Scientist: The target is glycine cleavage system protein H from Bacteroidota: MIYYTTSHEWIHFQTIEATIGITSFRLAGVKQIKGIEFVRVYGFKKRREVLANIQFDNSRFQVRMPVDGNIISINDVDLLVSQNLLLTRPESEGWLVKILVSQPCPRTGLIPLEEYNSIIPLDQKGFPR

The starting antibody Fv, numbered sequentially along its heavy (H:) and light (L:) chains, is: VH: EVQLQESGPSLVKPSQTLSLTCSVTGDSVSSSDWSWIRKFPGNKLEYMGYIIYAGKGIYHPSLKSRISITRDTSKNQYYLQLNSVTTEDTATYYCASKDLYVWGAGTTVTVSS VL: DIVLTQSPATLSVTPGDSVSLSCRASQSVYMALHWYQQKSHESPRLLIKYASYLESGIPSRFSGSGSGTDFTLSINSVETEDFGMYFCQQSLSSLYTFGGGTKLEIK

The two are predicted to dock like this:
């Protein structure tokens, strides 16, 4: 199942693993990704710790852990080779990290797609300009 | 269900190019990342490299000057090309998914004159 | 490259014995260490993922432990079907590396 945060991260739970990225809404209107910096990755991070900084246009966006977990993989090679990937497929092949999920994994702050769609402005849902 | 099958020559002469094919069924070759691995006669495993879903190959530095991994989406296949082989390239070659959950059966290639 | 050193190189045992196989990494790989079995004329088979997670369909006599640089695969009461090669593999780098292997053979 895929859940969302109010800070525009998505998380896809896949048994003992989860994949984490950012939503297409967060990238609405972005024309170019200038860089991706993964922050002290690998090992345990708490919910809300910064996992990456994304540079685009004249701005920077922090991506934060949706839950506690151990980062075991980063999509650094694929995203470096195809930086347009984050813009074109942010909710699939443009994932940022994979984690081992804690047992139990508290889901504090995670919301389903319908609730996520209700908190973003209607004129900005899924349509970057 | 994803299945992988290697094909190609079992014998290659030194200095020639080794070319192998992996046929993929149960998934599109362009929707995932795919690997080549080899096992030498001493039971040593070497991860040679992979092709990302976008079509670019990523290679082990020791092989980078002579390896190429490519694909053909119309045939649902991906390929290994290893140039300038020597007897030290004699091995069993496997194709596998990037996560190494699915492996082909392997194909043994001998490099000798 | 992240070097994985397996020991012992060969382990000779009688069915029913319990054994431990070691894998040591040249730098921390955190939990990104996996164990494979390979029998003669077969492809490698995943046994344990992420140090300690038993793959579906693998007998419960197999278990894994460790994190960082030191990892152990344990087989409780070895069966005749367990003889073969065992490899560790790290996935911290996208260019994976394997250990040199441990051969488990009948005494």
């Amino acid at each position: 199942m895929i859940y969302y945060t109010t800070s525009h991260e998505w998380i896809h739970f896949q048994t003992i693993e989860a994949t984490i990225g950012i939503t297409s809404f967060r990238l609405a209107g972005v024309k170019q990704i200038k860089g991706i910096e993964f922050v002290r990755v690998y090992g345990f991070k708490k919910r809300r710790e910064v996992l990456a900084n994304i540079q685009f246009d004249n701005s920077r966006f922090q991506v934060r852990m949706p839950v506690d977990g151990n980062i075991i993989s980063i999509n650094d090679v694929d995203l470096l080779v195809s930086q347009n990937l984050l813009l074109t497929r942010p909710e699939s092949e443009g994932w940022l990290v994979k984690i081992l999920v804690s047992q139990p994994c508290p889901r504090t702050g995670l919301i389903p797609l319908e609730e996520y769609n209700s908190i973003i402005p209607l004129d900005q849902k899924g349509f970057p300009r | 269900e994803v299945q992988l099958q290697e094909s190609g020559p079992s014998l290659v002469k030194p200095s020639q190019t080794l070319s192998l094919t992996c046929s993929v069924t149960g998934d599109s070759v362009s929707s995932s990342d795919w690997s080549w691995i080899r096992k030498f006669p001493g039971n040593k495993l070497e991860y040679m490299g992979y092709i990302i879903y976008a079509g670019k190959g990523i290679y082990h530095p020791s092989l980078k000057s002579r390896i190429s991994i490519t694909r053909d989406t119309s045939k649902n296949q991906y390929y290994l090309q290893l140039n300038s082989v020597t007897t030290e390239d004699t091995a069993t070659y496997y194709c596998a998914s990037k996560d190494l959950y699915v492996w082909g059966a392997g194909t043994t290639v001998t490099v000798s004159s | 490259d992240i070097v994985l050193t397996q020991s012992p190189a060969t382990l000779s045992v009688t069915p029913g014995d319990s054994v431990s196989l070691s894998c040591r990494a040249s730098q921390s790989v955190y939990m990104a260490l996996h164990w494979y079995q390979q029998k003669s004329h077969e492809s490698p088979r995943l046994l344990i993922k992420y140090a300690s997670y038993l793959e579906s369909g693998i007998p419960s006599r197999f278990s894994g432990s460790g994190s960082g640089t030191d990892f152990t695969l344990s087989i409780n009461s070895v069966e005749t079907e367990d003889f073969g090669m065992y490899f560790c593999q790290q996935s911290l780098s996208s260019l994976y590396t394997f250990g040199g292997g441990t051969k488990l053979e009948i005494k």

Colleague: Every structure and binding outcome here is computed rather than measured.

Scientist: Is binding gained or reduced with H:Ile58Thr/H:Tyr101Ile/L:Leu92Phe?

Colleague: Greatly reduced, by prediction. In the parent, H:Ile58 rests against the target's Val77 and Val81, H:Tyr101 grazes Glu17, and L:Leu92 meets Tyr42. The variant has no reliable placement, so the cause is unresolved.

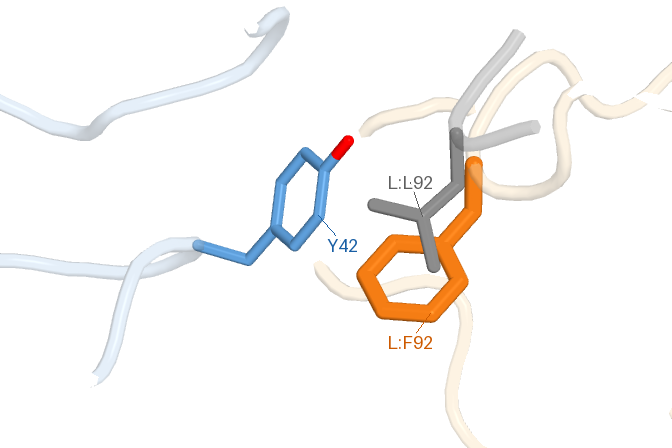
L:Leu92Phe near Tyr42, overlaid on the parent's pose, with the old side chain gray, the new orange and target residues blue. Throughout, dashed lines are the polar contacts of just the one model drawn; the text goes by what most predictions agree on, which may be fewer bonds.

Scientist: Say what L:Tyr30Leu does to the interaction.

Colleague: It loosens the modelled interaction sharply. This CDR-L1 tyrosine lies against the target's Tyr42 and Gly43. With leucine no convincing pose emerges, suggesting that hydrophobicity alone is insufficient here.

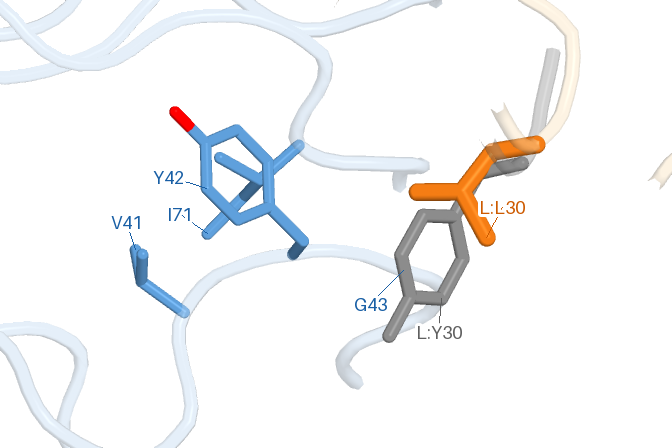
L:Tyr30Leu beside target Tyr42 and Gly43.

Scientist: How would you classify H:Tyr50His/L:Met31Arg/L:Tyr50Glu?

Colleague: As strongly affinity-reducing in the predictions. H:Tyr50 only brushes the target's Val77 and Asp78, but L:Met31 touches Leu100, and L:Tyr50 covers Ile16, Ile72 and Leu100 while hydrogen-bonding to Glu17. The new pose is uncertain, but charges may suit that greasy patch poorly, especially glutamate near Glu17.

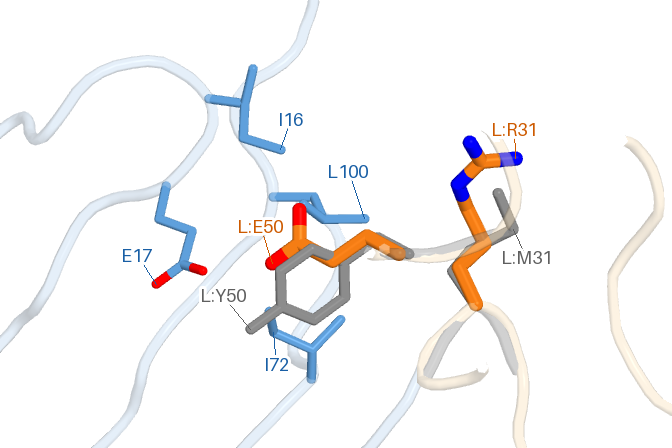
L:Tyr50Glu/L:Met31Arg overlaid on the parent's pose, near target Ile16, Glu17, Ile72 and Leu100.

Scientist: Does H:Ile52Leu/L:Tyr30Phe/L:Tyr53Arg do anything to binding?

Colleague: Yes, it is predicted to weaken it greatly. In the parent, H:Ile52 sits against the target's Asp78 and Val81, L:Tyr30 against Tyr42, and L:Tyr53 against Ile16. Without a dependable pose, even the conservative replacements cannot be cleared.

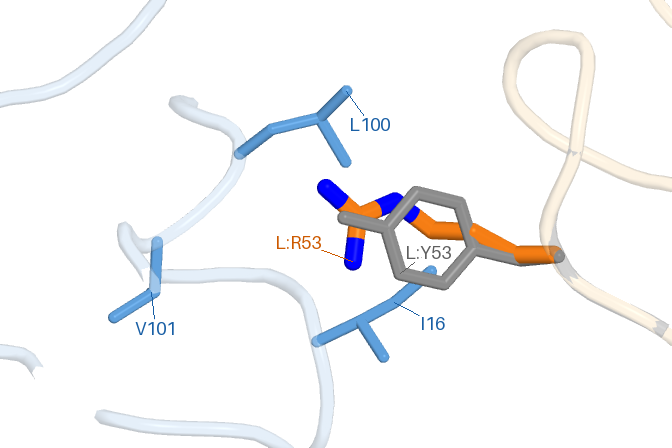
L:Tyr53Arg overlaid on the parent's pose, near target Ile16, Leu100 and Val101.

Scientist: What does H:Asp33Ala/H:Ile52Ser/L:Tyr30Glu do to affinity?

Colleague: It lowers predicted affinity. Alanine removes a negative charge near the target's Asp78, but the other replacements shrink the side chain facing Val81 and put a charge by Tyr42. Those costs may outweigh any relief, though the pose is unsettled.

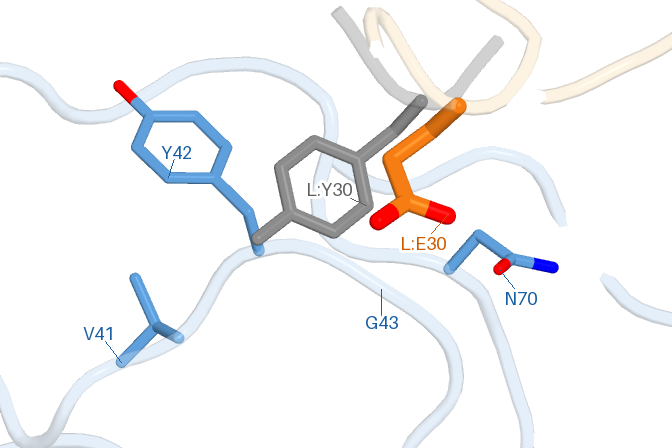
L:Tyr30Glu beside target Tyr42, Gly43 and Asn70.

Scientist: Does H:Tyr101Phe/L:Tyr53Thr/L:Leu92Asn hold on more tightly?

Colleague: Seemingly not; its predicted grip is far looser. It removes a hydroxyl near the target's Glu17, the ring against Ile16, and the leucine against Tyr42. Lost nonpolar contact could be responsible, but no trustworthy pose confirms that.

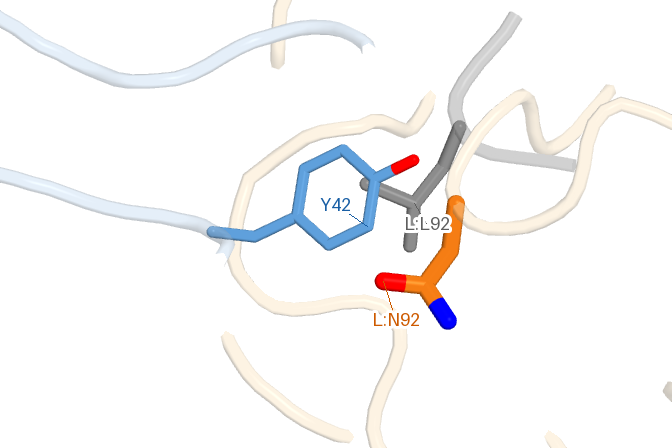
L:Leu92Asn beside target Tyr42.

Scientist: Is binding gained or reduced with H:Tyr53Val/L:Lys49Leu/L:Leu92Met?

Colleague: Much reduced, the predictions say. In the parent, H:Tyr53 reaches the target's Leu85 and Glu93, framework residue L:Lys49 touches Ile16, and L:Leu92 meets Tyr42. The variant cannot be placed confidently, so contacts offer no explanation.

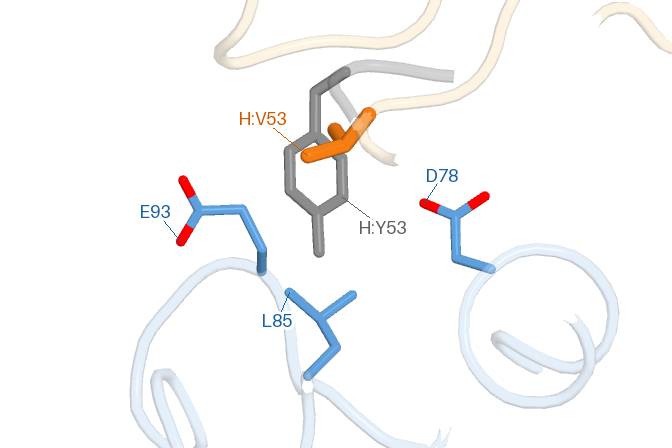
H:Tyr53Val near target Asp78, Leu85 and Glu93.

Scientist: Say what L:Ala32Asn does to the interaction.

Colleague: It tightens the modelled interaction, and this variant becomes the parent. Alanine in CDR-L1 scarcely reaches the target's Ile72, whereas asparagine hydrogen-bonds to its backbone, and L:Met31 gains contact with Asn70. The amide apparently supplies a partner for an available backbone group on that strand.

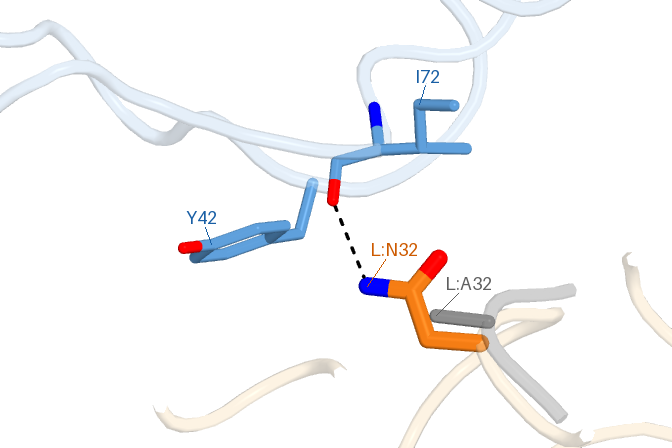
L:Ala32Asn beside target Tyr42 and Ile72.

Scientist: How would you classify H:Asp33Gln?

Colleague: Affinity-enhancing, as computed, so it is carried forward. The CDR-H1 aspartate sits near the target's like-charged Asp78; neutral glutamine hydrogen-bonds to it instead. Trading repulsion for a bond probably explains the gain, although H:Tyr53 loses contact with Leu85.

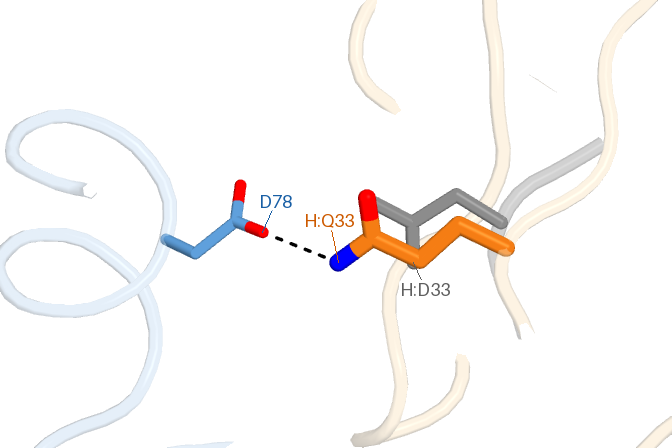
H:Asp33Gln beside target Asp78.

Scientist: Does H:Ser31Thr/H:Tyr101Lys/L:Leu92Tyr do anything to binding?

Colleague: Not really; it is predicted to be neutral, and the parent stays. H:Thr31 newly touches the target's Glu93, L:Tyr92 keeps contact with Tyr42 and adds a backbone hydrogen bond, and H:Tyr53 engages Asp78 and Trp95. But the hydrogen bond H:Tyr101 makes to Glu17 in this parent disappears, and lysine finds no steady partner. Gains and losses may cancel.

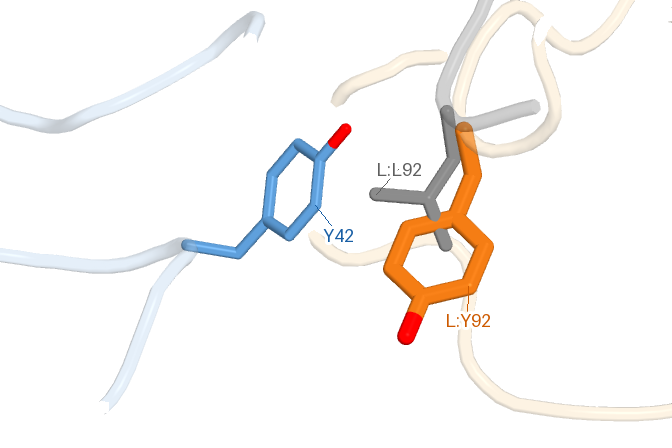
L:Leu92Tyr beside target Tyr42.

Scientist: What does H:Tyr53Met/L:Tyr50Gly/L:Tyr53Phe do to affinity?

Colleague: Predicted affinity falls steeply, with no credible pose. In the parent, H:Tyr53 touches the target's Glu93, and L:Tyr53 touches Ile16 and Leu100. Glycine removes the whole L:Tyr50 side chain from Glu17, Ile72 and Leu100, a plausible cause that this combination cannot isolate.

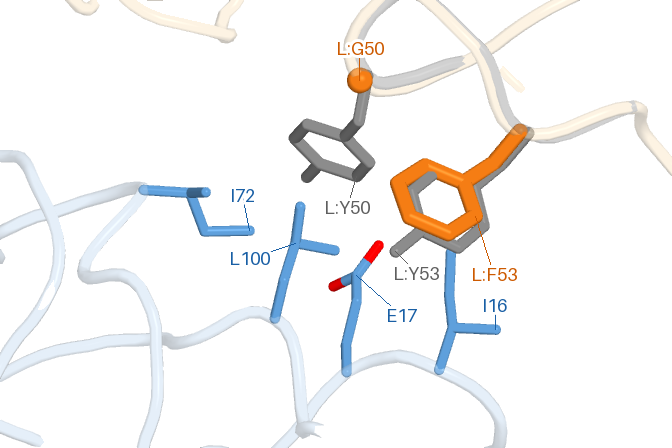
L:Tyr50Gly/L:Tyr53Phe overlaid on the parent's pose, near target Ile16, Glu17, Ile72 and Leu100.

Scientist: Does L:Met31Val/L:Leu92Ile/L:Ser94Lys hold on more tightly?

Colleague: Seemingly yes, by prediction, making it the new parent. In CDR-L3, L:Ser94 hardly touches the target's Val77; lysine lies along it, forms a salt bridge with Asp76 and hydrogen-bonds to the Ile74 backbone. L:Ile92 retains Tyr42, while L:Val31 makes lighter contact than methionine. Elsewhere, H:Tyr53 engages Asp78 and Trp95, and H:Lys56 leaves Val81. The long, positive lysine looks well matched, but the credit is shared.

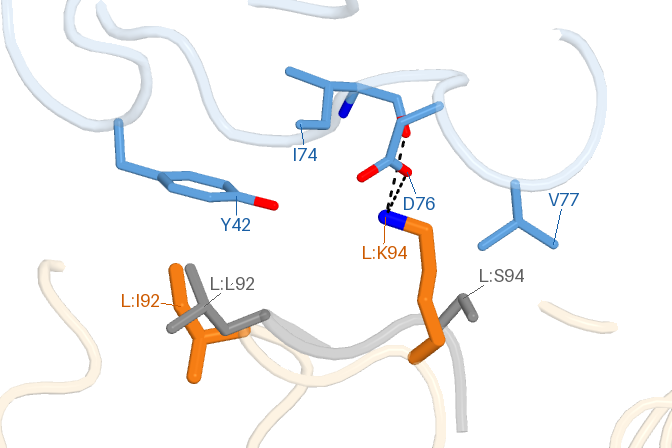
L:Ser94Lys/L:Leu92Ile beside target Tyr42, Ile74, Asp76 and Val77.

Scientist: Is binding gained or reduced with H:Ile52Ser/H:Tyr53Ser/L:Ser52Asn?

Colleague: Reduced, according to the predictions. Both CDR-H2 serines hydrogen-bond to the target's Asp78, and H:Lys56 regains Val81. However, the isoleucine's packing against Asp78 and Val81 goes, as do the tyrosine's contacts with Glu93 and Trp95. Light-chain position 52 has no steady contact either way. The new bonds apparently cannot make up for the lost packing.

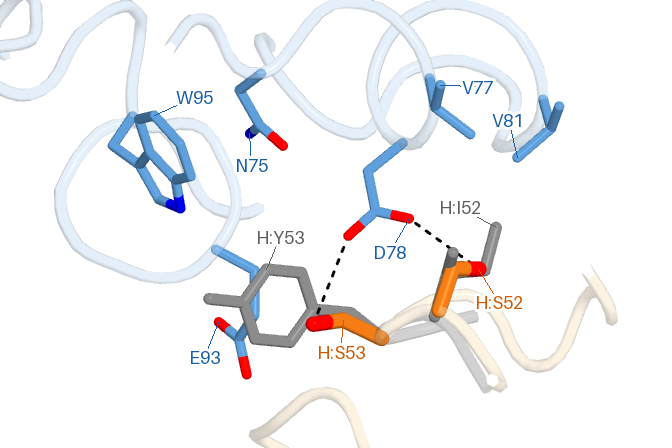
H:Ile52Ser/H:Tyr53Ser near target Asp78, Val81, Glu93 and Trp95.

Scientist: Say what H:Ala54Val does to the interaction.

Colleague: Nothing notable; the modelled interaction holds, and the parent stays. Valine settles against the target's Ser82, which alanine only skims, but neighboring H:Tyr53 loses Asp78 and Trp95. The extra bulk seems to exchange one contact for others.

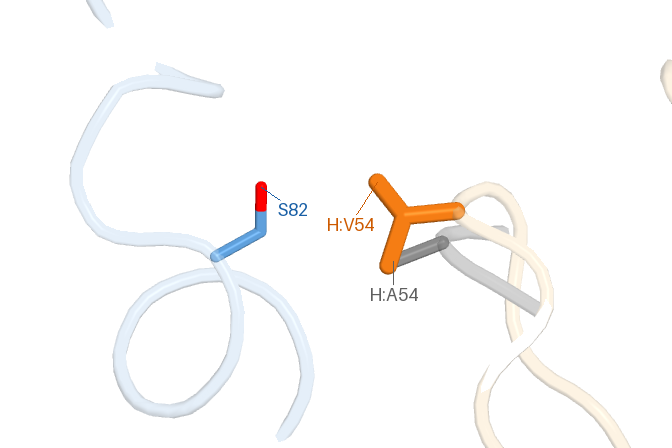
H:Ala54Val beside target Ser82.

Scientist: How would you classify L:Tyr50Thr?

Colleague: Strongly affinity-reducing, by prediction. Threonine still touches the target's Ile72 and Leu100 but no longer reaches Glu17. This lone replacement suggests that CDR-L2 needs the ring's breadth to span the patch, consistent with the glutamate and glycine variants.

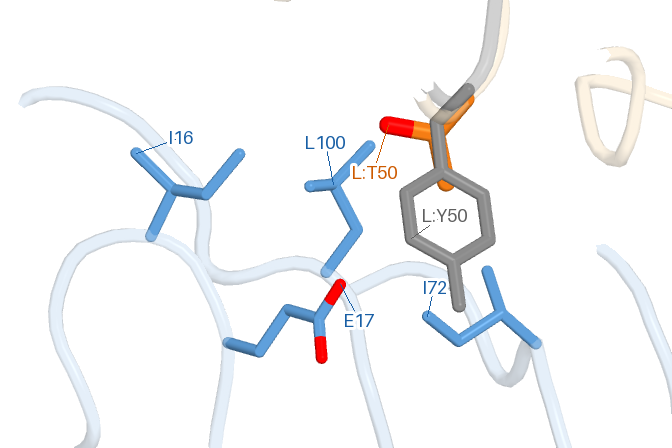
L:Tyr50Thr near target Ile16, Glu17, Ile72 and Leu100.

Scientist: Does H:Tyr53Ser/L:Tyr30Asn/L:Ala51Ile do anything to binding?

Colleague: Yes, it strengthens predicted binding and is kept. L:Asn30 trades tyrosine's contact with the target's Tyr42 for hydrogen bonds to Asn70 and the Ile71 backbone. H:Ser53 gives up the tyrosine's contacts, and light-chain position 51 still has no steady partner. L:Tyr50 hydrogen-bonds to Glu17 as H:Tyr101 lets go, L:Val31 meets Asn70, and H:Lys56 returns to Val81.

The short amide may fit where leucine, phenylalanine and glutamate do not, though it is never tried alone and the parent differs. Since H:Tyr53Ser appears here too, the earlier double-serine loss may owe more to H:Ile52Ser.

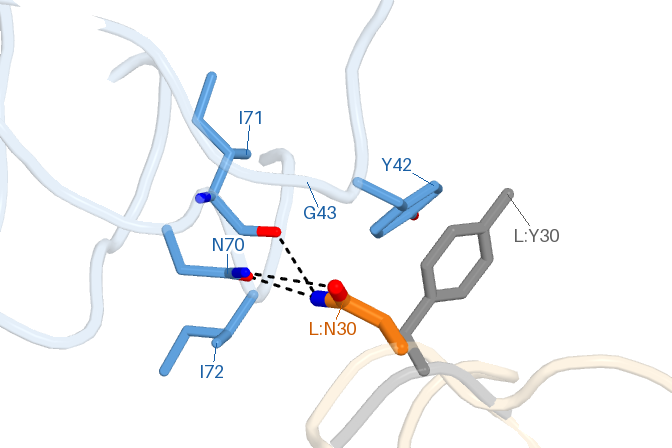
L:Tyr30Asn near target Tyr42, Asn70, Ile71 and Ile72.

Scientist: Which design is best overall?

Colleague: That last variant, with a confidently modelled interface and far better predicted binding than the start. It carries H:Asp33Gln/H:Tyr53Ser/L:Tyr30Asn/L:Met31Val/L:Ala32Asn/L:Ala51Ile/L:Leu92Ile/L:Ser94Lys.

Its sequence is: VH: EVQLQESGPSLVKPSQTLSLTCSVTGDSVSSSQWSWIRKFPGNKLEYMGYIISAGKGIYHPSLKSRISITRDTSKNQYYLQLNSVTTEDTATYYCASKDLYVWGAGTTVTVSS VL: DIVLTQSPATLSVTPGDSVSLSCRASQSVNVNLHWYQQKSHESPRLLIKYISYLESGIPSRFSGSGSGTDFTLSINSVETEDFGMYFCQQSISKLYTFGGGTKLEIK

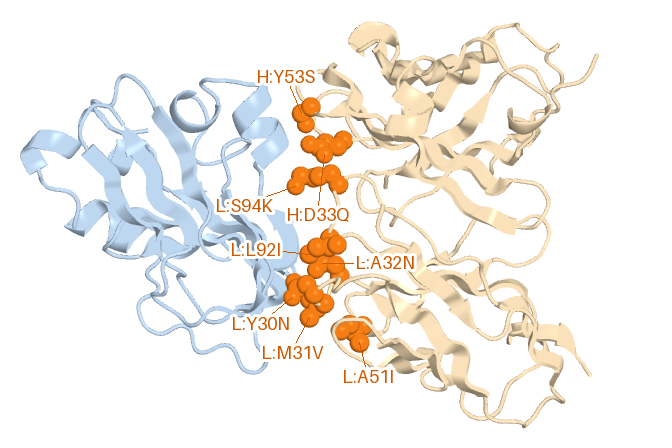
The whole final complex, with the target pale blue, the binder pale orange and side chains that differ from the start as orange spheres.

Scientist: What does this target want from a binder?

Colleague: The predictions favor short amides at L:30 and L:32, hydrogen-bonding along the target's Asn70 to Ile72 strand, and tyrosine at L:50, spanning Glu17, Ile72 and Leu100. They favor neutral glutamine at H:33 facing Asp78 and, with less direct evidence, lysine at L:94 facing Asp76. Nonpolar contact completes the interface: H:Ile52 and H:Ile58 against the helix bearing Val77 and Val81, L:Tyr53 against Ile16, and L:Ile92 against Tyr42.

They argue against a negative charge beside Asp78, shrinking L:Tyr50, leucine at L:30, and probably trading the packing of H:Ile52 for a hydrogen bond.